Substitutions in a minibinder against a DUF2442 protein

The target is a DUF2442 domain-containing protein from Flavobacteriaceae, possibly just one domain of it: MNTVVDSNIKINKVFFRDEKVFFDLEDGREIGAPLKWYPKLLNASEKERLNFSISPSGYGVHWKELDEDLSAYGMLHYNQELNTQSR

The starting design is a 94-residue minibinder: SKELIKKLIKIIEKYIKQPKPLVFELVDDVYFVLKEAEKEEEKKGGLSEVFLEIAKIYKDFLEEIGLHIHSSPKKIKEIFRKFAEKLKKLLASQ

Folding the sequences together gives this model.
């Protein structure tokens, strides 16, 4: 069990399959979302998609070259209006 | 515990001043400070009530900011300020 400081949803692994992006979480869940939710990832090459870093806290994933950030909370609670407002 | 709260507020205010809202950087900086403080509290026999309140404020921030990763910089900084304000309120009660 994580400590009181660790996120309830901590990302351990990121991978791509079947036009989706997936996170393996510390609590044993595998969660996925359609790439079409994330146009920068959808339109990226395989090399660009794989060039990511997972934050040390496991809170999120950063694609520096794509200027894209995803959080596990945001994937689980996807709201199209919130995710299409910012550039 | 007062020194911990002051340190966290200083970190958050640093990120509020940045032109770009650096969410993951703020989260990670706070995370490392809290993990170190947690270790020190455990060595002293367990987590104080103040530390647990700090952890709750942090977790509430993580939940709110996670939904707004793609929101405007103005909205993201508003959430940063809310995080700092909750810590300032806690500090004042100590």

All structures and binding outcomes here are computed, not measured.

The binder meets the target mainly through helices 2 and 3. On helix 2, Phe24 lies against target Tyr59, Gly60, Val61 and Asp69, and Asp28 hydrogen-bonds to target Ser57. Farther along, binder Tyr31, Leu34, Lys35 and Glu38 meet the target's N-terminal segment. Helix 3 makes backbone hydrogen bonds to target Tyr59 and Ser71, and the following loop sets Ile69 and His70 against target Asp69. This design is the first running best.

In the F24W, I65L variant, predicted binding is about as strong as in the running best. Binder Trp24 gains contact with target His62 and a hydrogen bond to Asp69 but leaves Val61, while binder Leu65 only grazes target Tyr59, where isoleucine packed. Gains and losses may cancel, and neither substitution is kept.

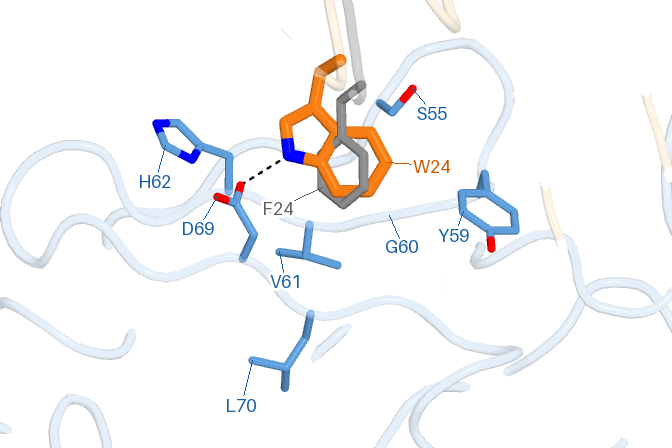
F24W near target Tyr59, Val61, His62 and Asp69, with the old side chain gray, the new one orange and target residues blue. These views use one predicted model apiece and draw its polar contacts as dashes; the text counts only contacts that most of the models share.

In a word, the prediction for I69V is neutral. Valine rests on target Asp69 as isoleucine did, so the extra carbon seems dispensable. The running best is unchanged.

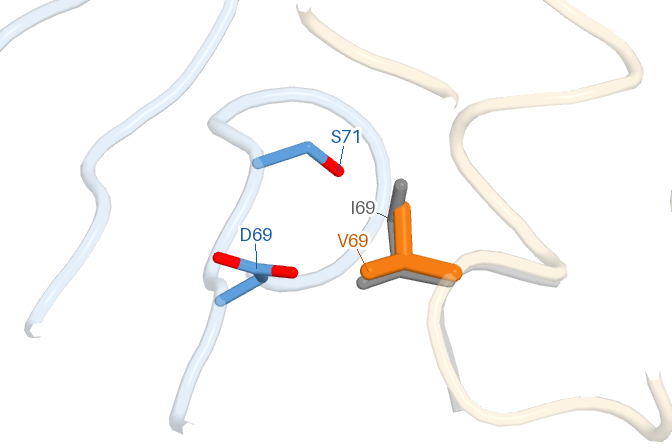
I69V beside target Asp69 and Ser71.

The computed binding call for F24K is a large loss. The variant cannot be placed reliably on the target, so its contacts are unknown. A charged, flexible lysine probably cannot replace nonpolar packing against target Tyr59, Gly60 and Val61, even with Asp69 nearby. It is discarded.

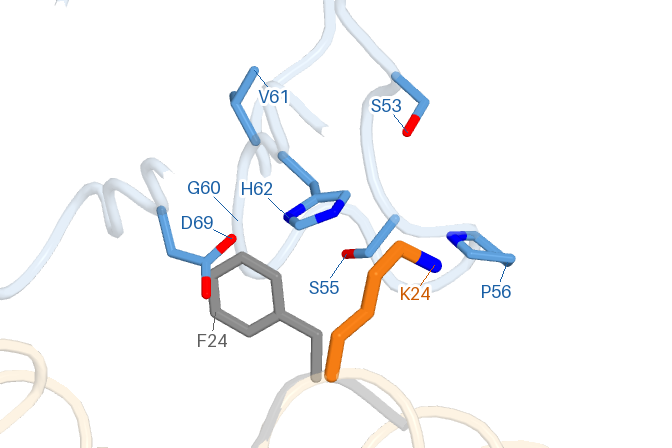
F24K laid onto the earlier design's pose, near target Gly60, Val61, His62 and Asp69.

With E38S, the modelled bond with the target is about as strong as before. Glutamate hydrogen-bonded to target Thr3 and the Val4 backbone, whereas the shorter serine makes no lasting contact. Those bonds apparently add little, though binder Glu38 stays.

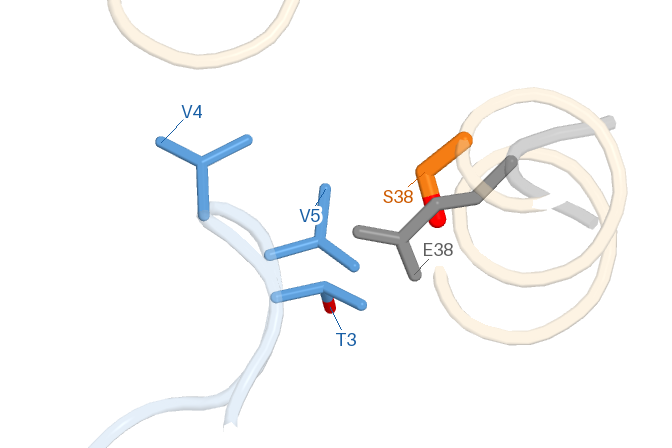
E38S beside target Thr3, Val4 and Val5.

Summed up in a word, K59Y with L62W is predicted to be neutral. The binder's new tyrosine hydrogen-bonds to the target backbone at Val4, Val5 and Ser7, where lysine reached only Val4. Binder Trp62 keeps leucine's contacts with target Tyr59 and adds Ser7, Ile9 and Tyr73. The added contacts bring no evident benefit, and the pair is dropped.

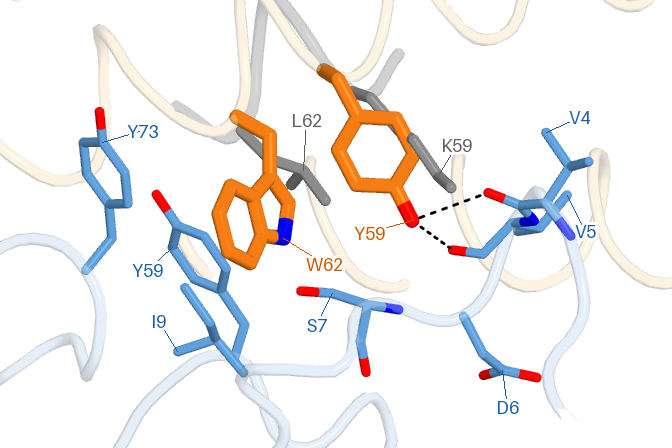
K59Y and L62W near target Val4, Ser7, Ile9, Tyr59 and Tyr73.

For K20D, the predicted call is essentially no change. The salt bridge from binder Lys20 to target Asp67 disappears, and aspartate finds no stable partner. Salt bridges open to water often contribute little, which may be the case here. Lysine stays.

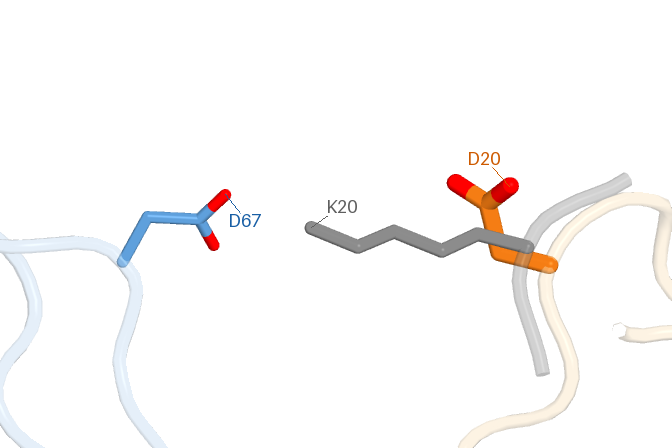
K20D beside target Asp67.

The Y58V variant is predicted to bind more strongly than the running best. Binder Tyr58 only brushed target Val5, and valine has no consistent target contact, so the contacts do not explain the gain. A smaller side chain might let the binder's helices settle differently. Y58V is carried forward.

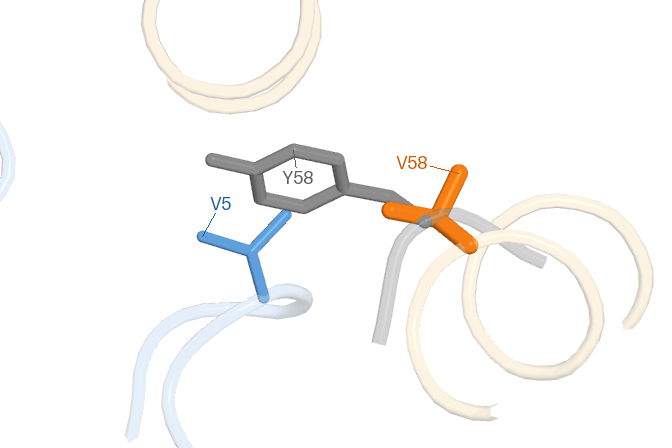
Y58V near target Val5.

The short verdict on L62K with G66Y is a far worse prediction. Binder Leu62 packed against target Tyr59, and the backbone of binder Gly66 bonded to target Tyr59 and Ser71; now no dependable bound arrangement emerges. Either a charge beside the ring or bulk where glycine allowed close approach could be responsible. Both are rejected.

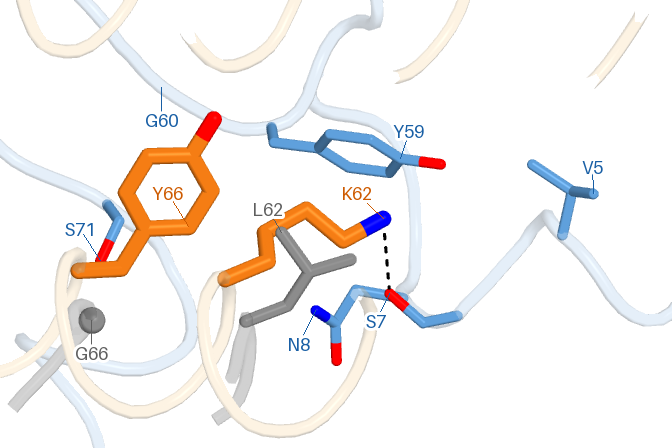
L62K and G66Y near target Ser7, Tyr59 and Ser71.

The modelled call for I69Y is a large loss. Isoleucine lay on target Asp69, while tyrosine spreads onto Leu70 and Ser71 and bonds to the target backbone. Meanwhile binder Phe24 shifts off target Val61, binder Ile65 leaves target Tyr59, and binder Gly66 loses its bond to target Ser71. The larger ring seems to make its contacts by displacing others, and isoleucine stays.

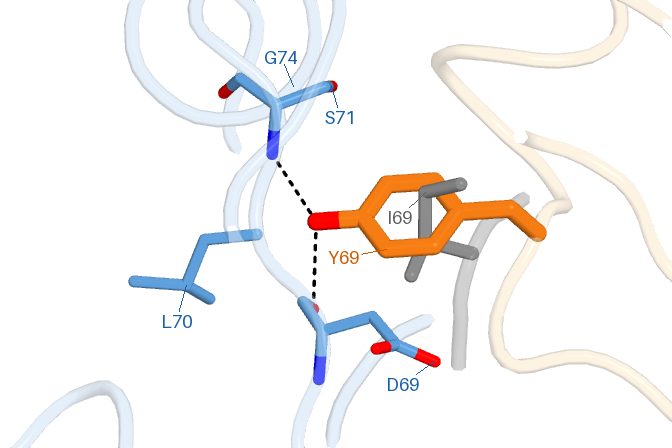
I69Y beside target Asp69, Leu70 and Ser71.

In the D28Y variant, expected binding is far weaker than in the running best. Aspartate sat against target Pro56 and hydrogen-bonded to both the side chain and backbone of Ser57. With tyrosine the binder's placement is uncertain, suggesting that this target loop needs a short hydrogen-bond acceptor. Aspartate is retained.

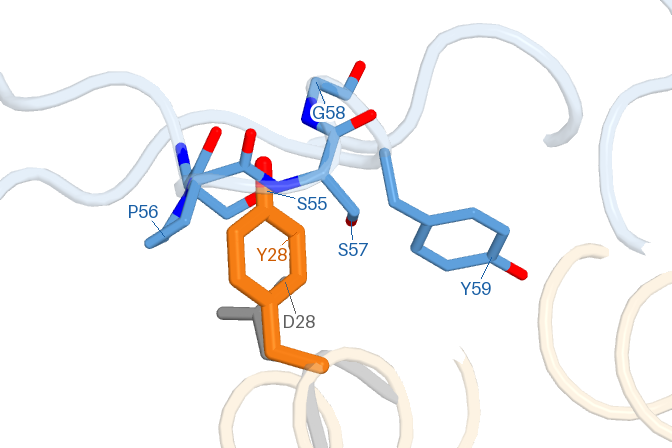
D28Y laid onto the earlier design's pose, near target Ser55, Pro56 and Ser57.

In a word, the prediction for A55G with S71G is worse. Before and after, binder position 55 just skims target Val4, and position 71 the target's C-terminal end. Binder His70 does lose contact with target Tyr38. Glycine may loosen helix 3 or the following loop, but the effects cannot be separated. Neither is kept.

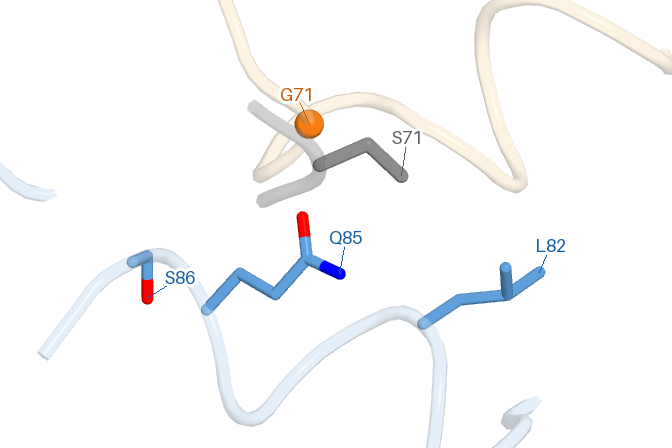
S71G near target Leu82, Gln85 and Ser86.

The computed binding call for F24L is a gain. Leucine keeps phenylalanine's contacts with target Tyr59, Gly60, Val61 and Asp69 and adds His62. Tryptophan also reached His62 but gave up Val61, so a compact, branched hydrophobe may fit this surface more closely. F24L joins Y58V in the running best.

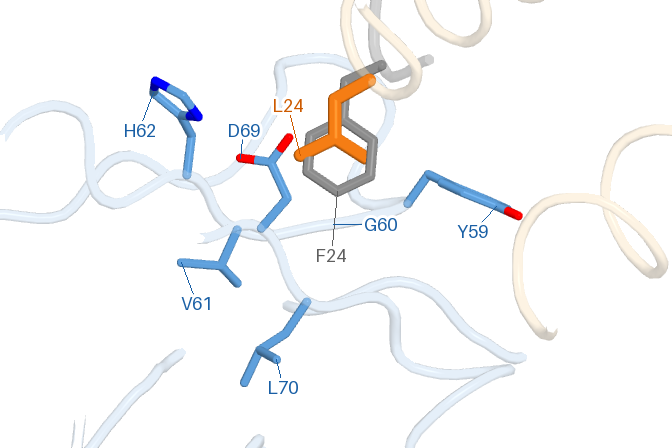
F24L against target Tyr59, Gly60, Val61, His62 and Asp69.

With K35R, predicted binding roughly matches the running best. Lysine lay against target Val5 and formed a salt bridge with Asp6, whereas arginine hardly reaches Val5 and makes no bridge. This charge pair also looks dispensable, and the substitution is not adopted.

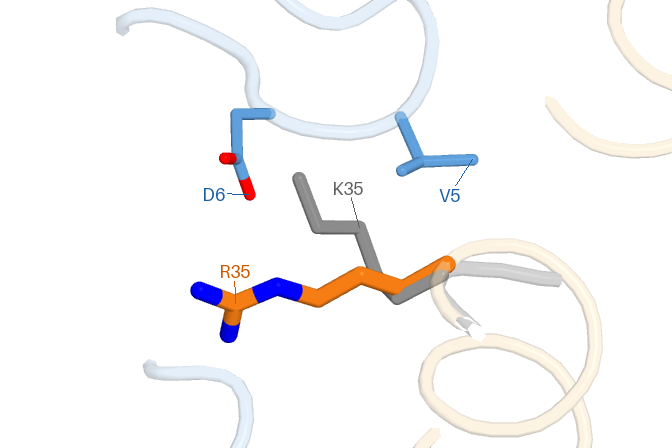
K35R beside target Val5 and Asp6.

The one-word prediction for L34V with F51M is better. Both original residues touched target Val5. Binder Val34 now meets target Val4, and binder Met51 has no persistent target contact. Binder Tyr31 and Glu38 also gain packing on target Val4, with Tyr31 reaching target Asn8 and losing a hydrogen bond to target Lys10. The target's N-terminal segment may be better seated, though neither substitution can be credited alone. Both are carried forward.

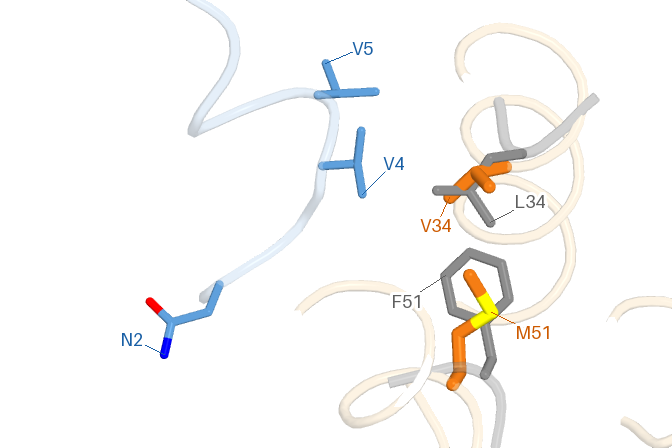
L34V and F51M near target Asn2, Val4 and Val5.

For L24Y with L62V, the predicted call is a large loss. Of leucine's broad patch, binder Tyr24 retains only target His62. Binder Val62 still touches target Tyr59 but lacks the backbone hydrogen bond, and binder Asp28 loses its bonds to target Ser57. Either substitution could have unseated the centre of the interface, and both are discarded.

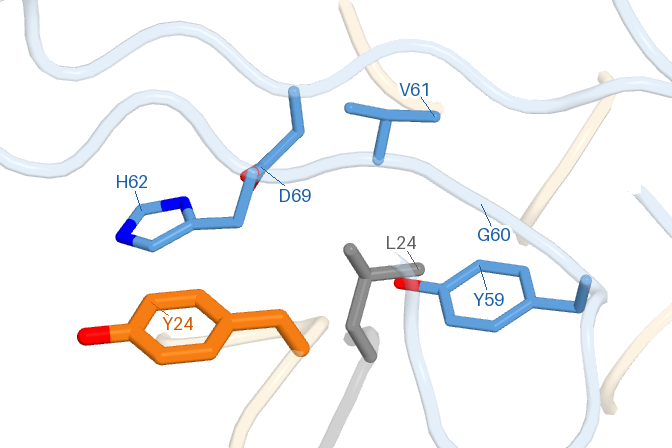
L24Y near target Tyr59, Val61, His62 and Asp69.

In the F32V, K59Y variant, modelled binding is far weaker than in the running best. Binder Val32 loses phenylalanine's hold on target Pro56 and Ser57, and binder position 59 moves from target Ser7 to Val4. Binder Tyr31 also comes away from target Val4 and Asn8. K59Y was tolerated earlier, which hints at F32V, but that was with a different partner and background. Neither is kept.

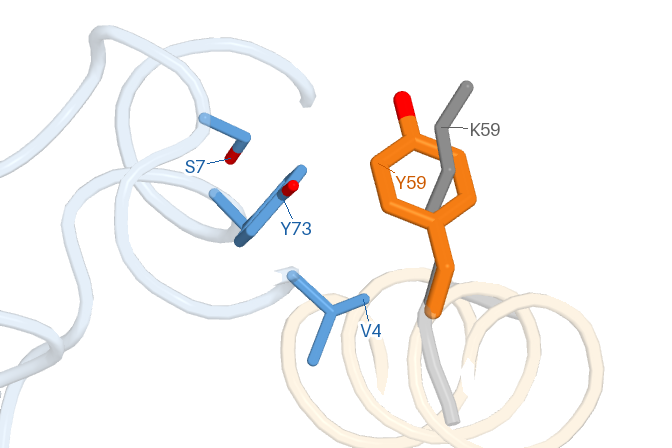
K59Y near target Val4, Ser7 and Tyr73.

The best design overall carries F24L, L34V, F51M and Y58V, has a confidently modelled interface, and is predicted to bind far better than the start: SKELIKKLIKIIEKYIKQPKPLVLELVDDVYFVVKEAEKEEEKKGGLSEVMLEIAKIVKDFLEEIGLHIHSSPKKIKEIFRKFAEKLKKLLASQ

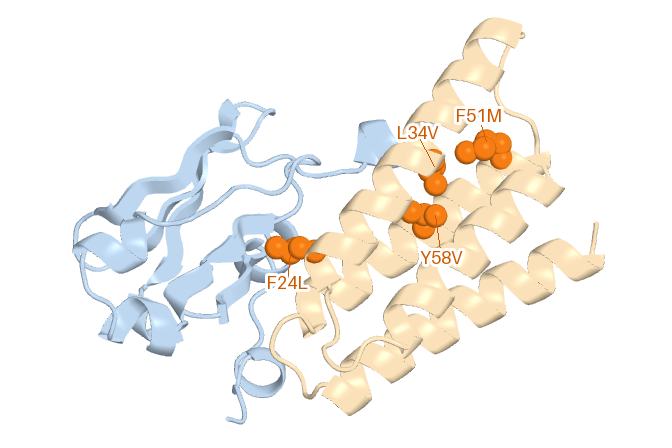
The whole final complex, with the target pale blue, the binder pale orange and side chains that differ from the start as orange spheres.

The predictions favor a binder that fits closely around target Pro56 to His62 and Asp69 to Ser71. Binder position 24 needs a hydrophobe, with leucine the best of those tried, and position 28 suits a short acceptor such as aspartate for target Ser57. Position 69 takes isoleucine or valine. Paired substitutions suggest, less firmly, keeping binder Phe32 on target Pro56, and binder Leu62 and Gly66 against target Tyr59. Binder Tyr31 and His70 make extensive contacts but were never varied. Near the target's N-terminus, the predictions favor a small Val58 and the Val34 and Met51 pair in the binder, while the polar contacts at positions 20, 35 and 38 seem to matter little.

The same predictions argue against lysine at binder position 24, tyrosine at 28 or 69, and glycines at 55 and 71 together. Bulk that merely adds contacts brings no predicted gain, and appears costly when it displaces the central packing and hydrogen bonds.